User: The target is a bacterial iron-sulfur cluster-binding oxidoreductase.

Target sequence: MPGLENYLALLSRVDELCGRTAERFESQISCRPGCDACCRHLSIFAVEAAALNAALGALAEPDAALIRLKAGNAAPEDPCPLLQDGLCLLYQARPIICRTHGLPLLITRAGESGVDFCPENFRELSSIPGSAVIDLDRLNAALAAINALFLQSFPGPERVTVAEAVKS

Starting minibinder sequence: FDYREARDRLLDFIRQNGSFELLQRLIRKFDRKVFAALLDGEDDEDDANREYPLDRDGRYDRLYRDPDYYYRR

Predicted structure:
Amino acid sequence: MPGLENYLALLSRVDELCGRTAERFESQISCRPGCDACCRHLSIFAVEAAALNAALGALAEPDAALIRLKAGNAAPEDPCPLLQDGLCLLYQARPIICRTHGLPLLITRAGESGVDFCPENFRELSSIPGSAVIDLDRLNAALAAINALFLQSFPGPERVTVAEAVKS
Amino acid sequence: FDYREARDRLLDFIRQNGSFELLQRLIRKFDRKVFAALLDGEDDEDDANREYPLDRDGRYDRLYRDPDYYYRR
């Protein structure tokens, strides 16, 4: 898909980092297929939406039609429209935020730093090394820059909802 | 940390140095250290070795209740 190369490279790096943390701390992570507590109906960057739309276009027609129907019925307060029976219908094309959910993210606000993570994870640990933590502000800066470059070639809104991404 | 300023400086760097291939190389090196080095010229090895406390005070709930939390709008 033209215009997605930078985004897909970032995704690959994020998956590598998350994979190393998940492997290193396997016994400390409760995330599993069927856990959908974090699957909210998100607003995502245009480049992320384009990747979801491309993945939708690769599905067989009955599967794509189901997703479009769910997207048409989704309210902002509902769970993610891609969620079906605890599983994501476009799992391989998940936006960045969906790949990092539950894993340790360094967040700095008002000069104070803290690590955010799912409280069901890391229950036997009181701290985590920085090598296992992704800096959310820097990840967002990279993703926002990639999206700005994408929008130069493919004009549109900076952010859309997941439902908006998969309606067409 | 001001992600909008960081974004704009990264875009300026890419524009001045001029290729999609360069951006892909920089992204492949991305982590806390590499991204900071691109924007500020820093080596953050000390941050990688730092231990961060795991505080369970429900900040996780705030992340999932506020989808804009990740994108700082």
């Amino acid at each position: 898909m033209p215009g997605l190369e930078n985004y897909l490279a970032l995704l690959s790096r994020v998956d590598e980092l998350c994979g190393r943390t998940a492997e290193r701390f396997e016994s400390q992570i409760s995330c599993r297929p069927g856990c959908d507590a974090c699957c909210r109906h998100l607003s995502i960057f245009a480049v992320e939406a384009a990747a979801l739309n491309a993945a939708l276009g690769a599905l067989a027609e009955p599967d794509a039609a189901l997703i479009r129907l769910k997207a048409g019925n989704a309210a902002p307060e509902d769970p993610c429209p891609l969620l079906q029976d605890g599983l994501c219908l476009l799992y391989q094309a998940r936006p960045i935020i969906c790949r990092t959910h539950g894993l340790p993210l360094l967040i700095t606000r008002a000069g104070e730093s803290g690590v955010d993570f799912c409280p069901e994870n890391f229950r036997e640990l009181s701290s985590i090394p920085g090598s296992a933590v992704i800096d959310l502000d820097r990840l967002n800066a990279a993703l926002a820059a990639i999206n700005a470059l994408f929008l130069q070639s493919f004009p549109g809104p900076e952010r859309v909802t997941v439902a908006e991404a998969v309606k067409s | 940390f001001d992600y909008r300023e960081a974004r704009d400086r990264l875009l300026d760097f890419i524009r001045q140095n001029g290729s999609f291939e360069l951006l892909q190389r920089l992204i492949r090196k991305f982590d806390r250290k590499v991204f900071a080095a691109l924007l500020d010229g820093e080596d953050d090895e000390d941050d990688a070795n730092r231990e961060y406390p795991l505080d369970r005070d429900g900040r996780y709930d705030r992340l999932y209740r506020d989808p804009d939390y990740y994108y700082r709008r």

All structures and binding effects discussed here are predicted by computation rather than measured in a laboratory.

What do the binder substitutions R32->Y and Y70->L do?

Advisor: Together they are predicted to be neutral, so the starting design remains the parent sequence. Binder R32 only grazes the target, and tyrosine finds no lasting contact there. Binder Y70 rests against target I97 and L136, with a backbone hydrogen bond to N140. Leucine instead meets target F45 and N140, exchanging one patch for another.

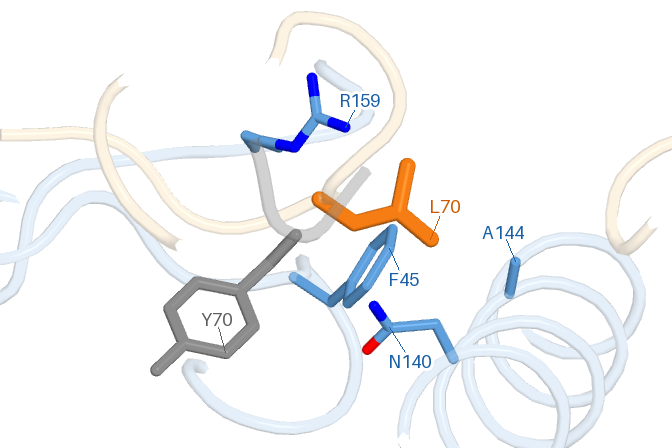
Y70->L with the old binder overlaid on the new pose, showing the old side chain in gray, the new one in orange and target F45, N140, A144 and R159 in blue. The close-ups each come from a single predicted structure, whose polar contacts are dashed; some don't hold up in repeat predictions, and the text doesn't count them.

User: What about D47->E with R56->A?

Advisor: Predicted binding is essentially unchanged, and neither is kept. Binder A56 loses the arginine's hydrogen bonds to the target backbone at P119, N121, F122 and L125. The pose shifts, and binder E47 forms a salt bridge with target R138, which may compensate.

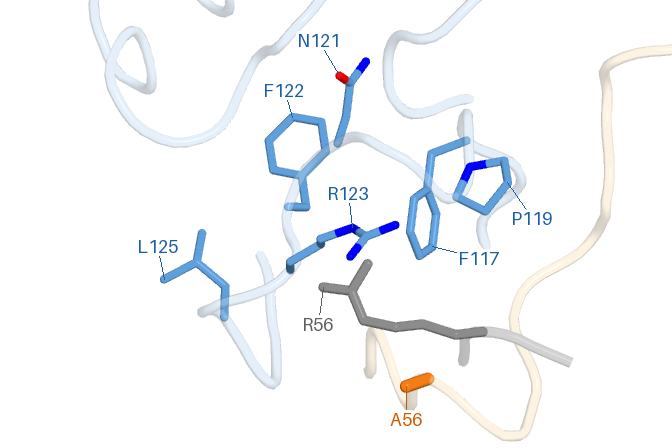
R56->A beside target F117, P119, N121, F122, R123 and L125.

User: How do L11->I and D31->L fare?

Advisor: They are predicted to boost binding greatly, and this mutant becomes the parent sequence. Binder D31 has no stable partner, whereas leucine nestles against target N6, A142 and I146. Binder residue 11 moves from target A148 and L149 to A144, A145 and A148 as the pose shifts. Replacing a charge with a hydrophobic side chain plausibly suits this largely nonpolar surface, though neither substitution is tested alone.

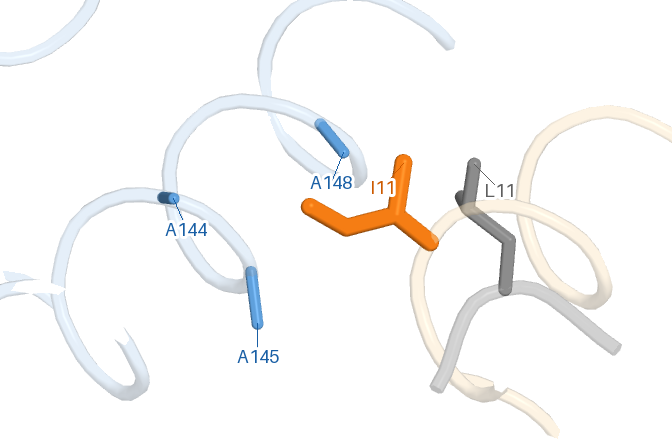
L11->I near target A144, A145 and A148, with the old binder overlaid on the new pose.

User: And F35->R with R59->L?

Advisor: This pair is predicted to be strongly deleterious and is dropped. Binder F35 lies against target L10 and R13. Arginine keeps only R13, and losing hydrophobic contact while bringing positive charges together is a likely cost. Binder residue 59 trades a glancing contact with target D116 for one with G114.

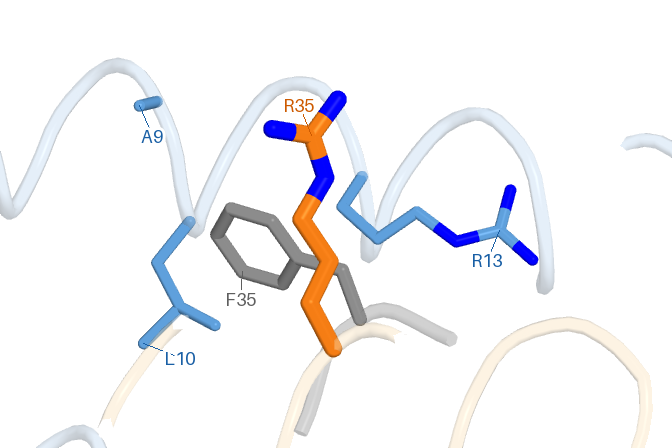
F35->R beside target A9, L10 and R13.

User: What happens with R4->E and Y52->T?

Advisor: They are predicted to diminish binding sharply, so the parent sequence stays. Binder R4 forms a salt bridge with target D137, and glutamate puts a like charge there instead. Binder T52 retains the backbone pairing with target I128 and touches V133, but loses the tyrosine's packing against L106, V115 and G130. Either change could be costly.

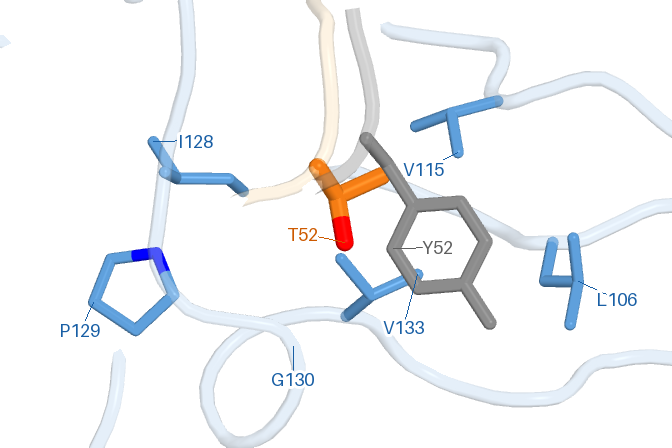
Y52->T among target L106, V115, I128, G130 and V133.

User: What is the effect of A37->Y and R59->S?

Advisor: The mutant is predicted to be deleterious and is set aside. Binder Y37 still touches target R138 but lacks the alanine's backbone hydrogen bond to it. Binder S59 settles against target D116 and F117, while the salt bridge from binder R15 to target E158 disappears. The lost polar links may outweigh the added packing.

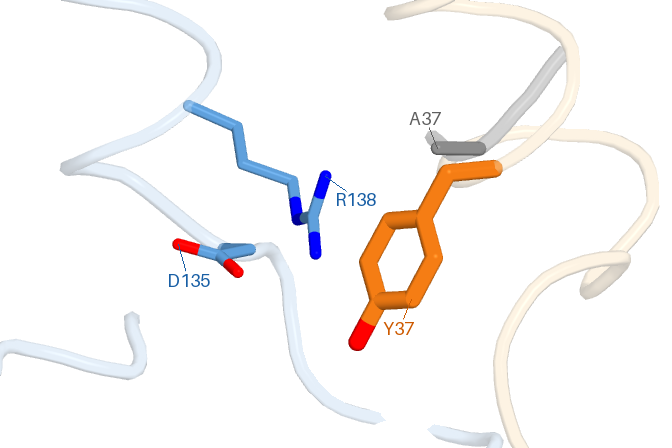
A37->Y next to target D135 and R138.

User: How about F35->Q and P67->W?

Advisor: These are predicted to diminish binding greatly, and neither carries forward. Binder Q35 keeps target R13 but loses L10, as arginine does, suggesting that the hydrophobic contact matters apart from charge. Binder W67 reaches target I97 and L136 in place of the proline's partner, L42, and may also contribute.

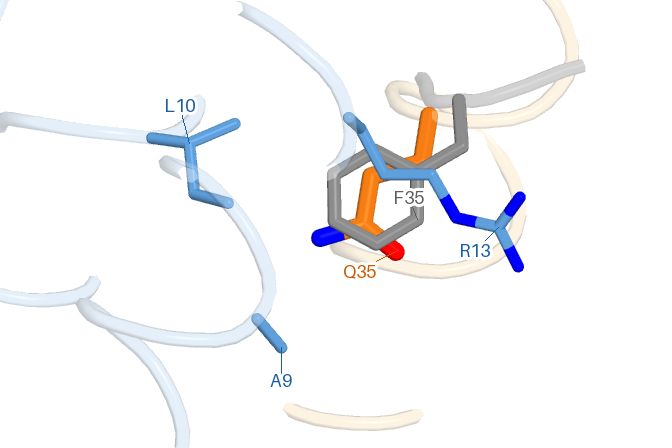
F35->Q beside target A9, L10 and R13.

User: What do F20->L and D61->K do?

Advisor: Their predicted effect is neutral, leaving the parent sequence in place. The smaller binder L20 only brushes target L149, where phenylalanine sits snugly, and binder residue 61 loses its backbone hydrogen bond to target D116. These contacts may be dispensable, or offset by new ones such as binder I14 against target Q152.

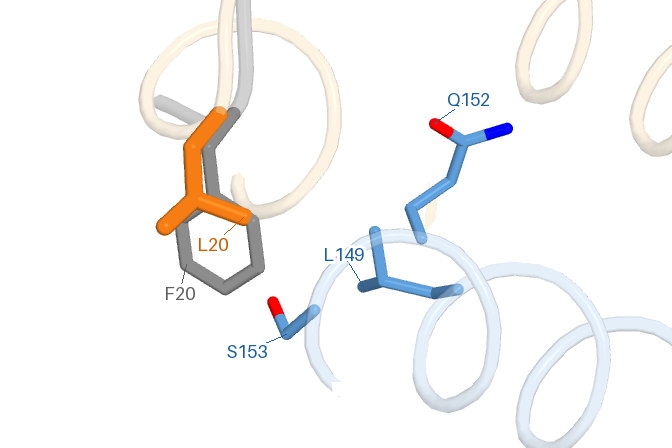
F20->L near target L149, Q152 and S153.

User: And L54->F with Y69->F?

Advisor: This combination is predicted to diminish binding and is not kept. Binder F54 retains most of the leucine's contacts but loses target V115, and nearby binder R56 loses hydrogen bonds to target P119 and N121. The larger ring may fit this site less well. Binder F69 adds contact with target L136 but gives up a backbone hydrogen bond to R109.

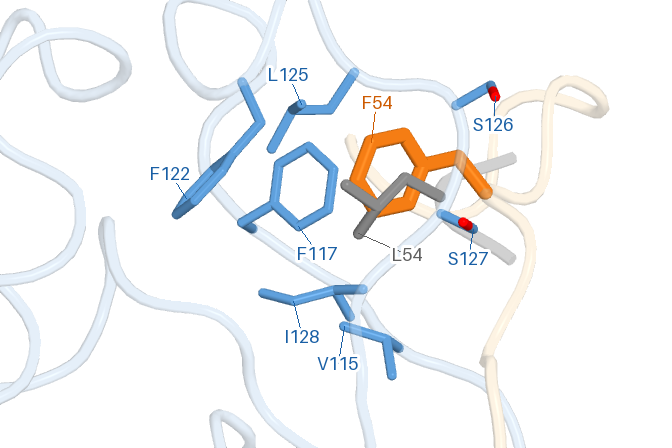
L54->F among target V115, F117, F122, L125 and I128.

User: What comes of F35->L and Y64->F?

Advisor: They are predicted to be deleterious, so the parent sequence stands. Although hydrophobic, binder L35 also loses target L10, suggesting that this position needs the ring's reach. Binder F64 stays against target C38 and R40 but loses the backbone hydrogen bond to R40.

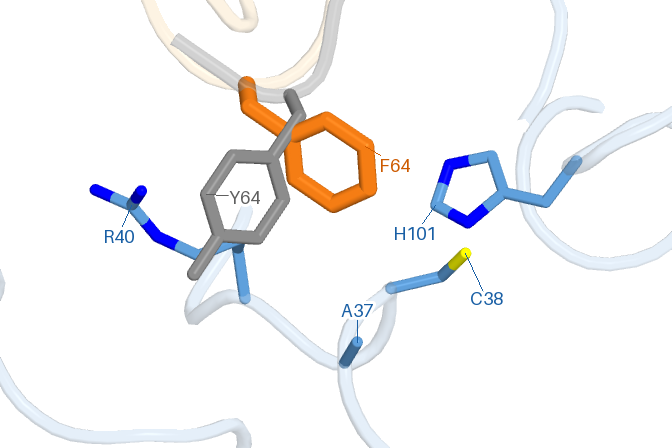
Y64->F near target A37, C38, R40 and H101.

User: How does R59->N with Y60->W compare?

Advisor: It is predicted to diminish binding and is dropped. Binder residue 59 skims target D116 either way, while binder W60 adds target H101 and C118 to the tyrosine's F117 and P119. These local contacts do not explain the decline. Losses elsewhere might, including the links from binder R7 and R15 to target N140 and E158.

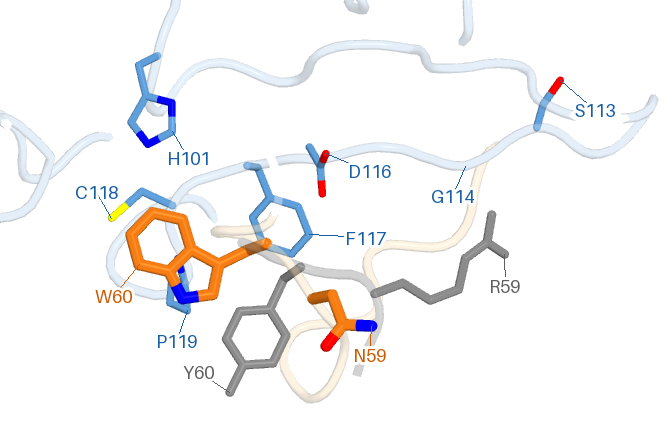
Y60->W and R59->N with target H101, D116, F117, C118 and P119.

User: What about I27->V and D40->A?

Advisor: The pair is predicted to be beneficial, and both enter the parent sequence. Binder V27 keeps target L149 but lets go of A145. Binder D40 hardly reaches target R20, whereas alanine sits against G130 and forms a backbone hydrogen bond with V133. Binder L38 also pairs with the backbone of target D135. A small, uncharged residue may let this loop lie closer, although its effect cannot be separated from the valine's.

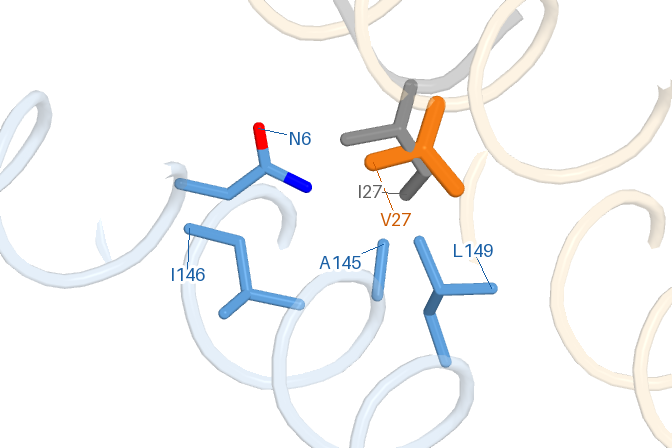
I27->V near target N6, A145, I146 and L149.

User: And L23->K with R56->K?

Advisor: This mutant is predicted to boost binding and becomes the parent sequence. Binder residue 23 exchanges packing against target L149 for a hydrogen bond to Q152. Binder K56 keeps target F117 and the bonds to the F122 and L125 backbone, loses those to P119 and N121, and adds contact with R123. The bond to Q152 may help, as may a restored one from binder R7 to target N140.

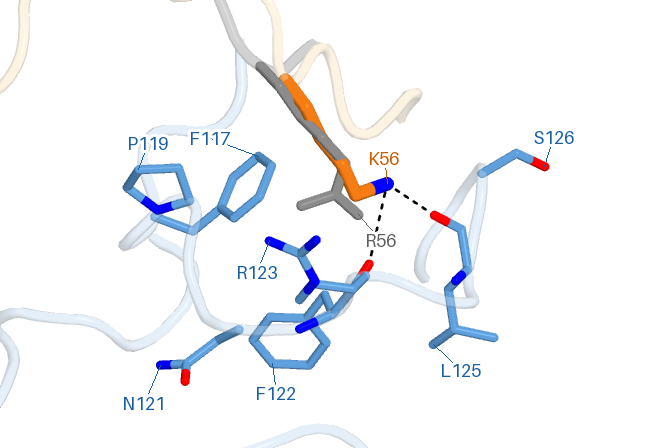
R56->K beside target F117, P119, N121, F122, R123 and L125.

User: What happens with D8->Q and D61->R?

Advisor: They are predicted to be neutral and are not retained. Binder residue 8 has no persistent target contact in either form. Binder R61 leans on target P119, where aspartate merely grazes D116, but binder K56 loses its contact with target R123.

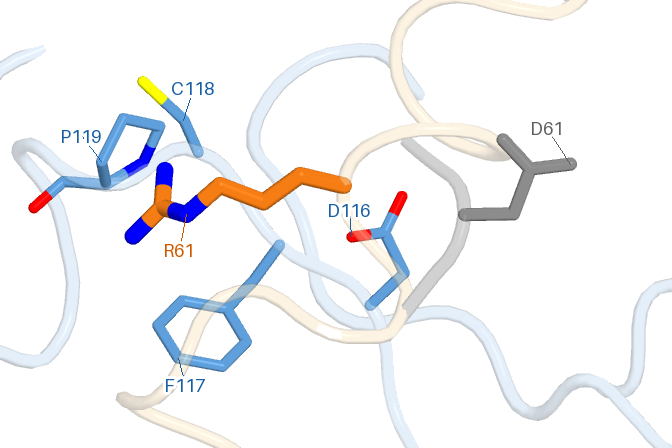
D61->R near target D116, F117, C118 and P119, with the old binder overlaid on the new pose.

User: How do L38->K and Y70->F fare?

Advisor: The predicted effect is deleterious, so the parent sequence is unchanged. Binder K38 keeps target L17 but loses the leucine's packing against R138 and L139 and its backbone pairing with D135. A positive charge may be poorly suited here, despite new hydrogen bonds to target R20 and G130. Binder F70 keeps much of the tyrosine's packing but, lacking the hydroxyl, loses the hydrogen bond to target T100.

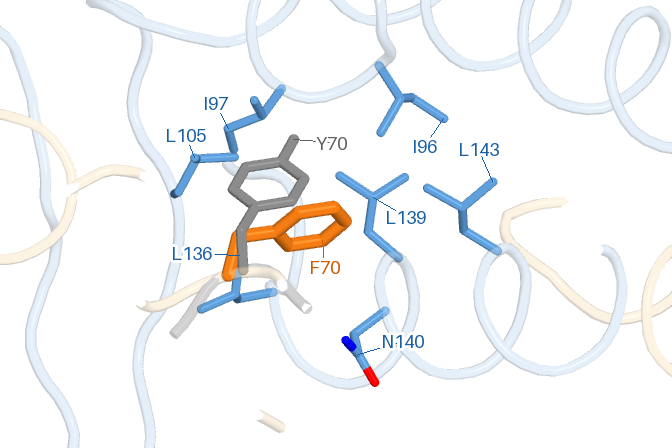
Y70->F among target I96, I97, L105, L136, L139, N140 and L143.

User: What do Q24->K and K56->L do?

Advisor: They are predicted to leave binding about the same, and neither is kept. Binder residue 24 touches target L149 either way. Binder L56 cannot make the lysine's hydrogen bonds, but its nonpolar contact with target F117 and P119 may serve instead.

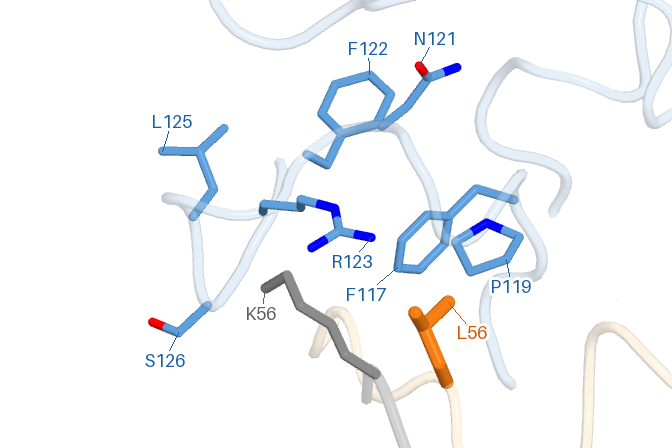
K56->L beside target F117, P119, F122, R123 and L125.

User: And K56->T with Y70->D?

Advisor: This mutant is predicted to be neutral, so the parent sequence stays. Binder T56 retains only target F117. Binder D70 leaves the hydrophobic pocket around target I96, I97 and L136, and scarcely reaches S43 and R159. The contacts do not readily explain why so much loss is tolerated, though a new salt bridge from binder D66 to target R109 may compensate in part.

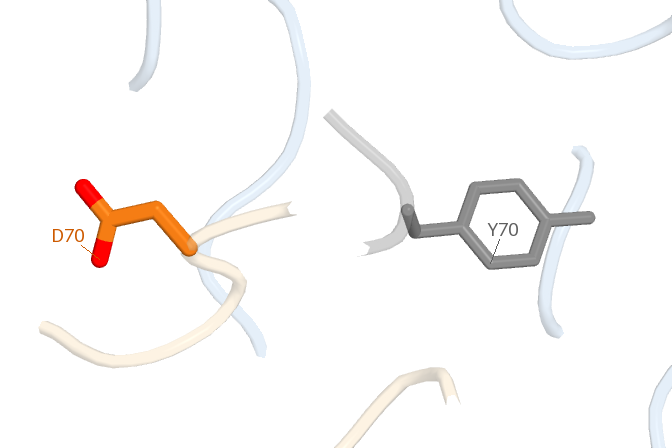
Y70->D with the old binder overlaid on the new pose and no target residue close enough to draw.

User: What about V34->W and D55->V?

Advisor: They are predicted to be strongly deleterious and are dropped. Binder V34 fits against target R138 and A142, while tryptophan shifts to A141 and A142. Binder I11 and F30 both lose target A145, suggesting that the bulky ring disturbs the helix packing. Binder residue 55 only brushes target F117 in either form.

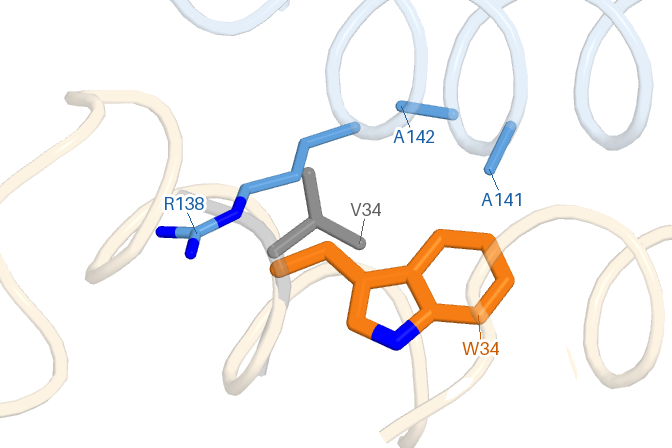
V34->W beside target R138, A141 and A142.

User: Which design ranks best overall, and what does this target want from a binder?

Advisor: The best carries L11->I, L23->K, I27->V, D31->L, D40->A and R56->K, which together are predicted to boost binding greatly over the start.

Its sequence is: FDYREARDRLIDFIRQNGSFELKQRLVRKFLRKVFAALLAGEDDEDDANREYPLDKDGRYDRLYRDPDYYYRR

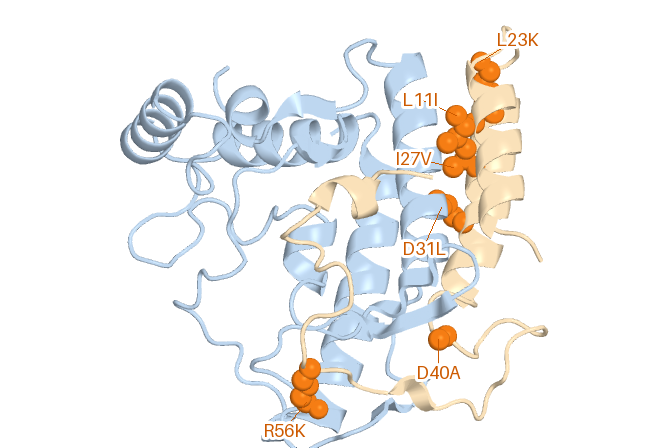
The whole final complex, with the target in pale blue, the binder in pale orange and side chains that differ from the start as orange spheres.

Because the substitutions come in pairs, preferences at single positions are inferences. The predictions favor hydrophobic binder residues I11, L31 and a compact V34 along the target's alanine-rich helix, with binder F35 reaching target L10. In the following loop, they favor binder L38 and a small A40, pairing with the backbone of target D135 and V133. Binder Y52 and L54 combine backbone pairing with packing around target V115, F117 and I128. Among polar contacts, they favor a positive binder residue 4 opposite target D137, and binder K23 bonded to target Q152.

Binder position 56 tolerates varied side chains, and Y70 appears replaceable in some pairings despite its extensive contacts. The predictions disfavor mutants that replace binder F35, add bulk at 34, 37, 54 or 60, shrink Y52, put lysine at 38 or reverse the charge at 4. Every mutant replacing binder R59 also ranks lower, though its partner substitution may be responsible.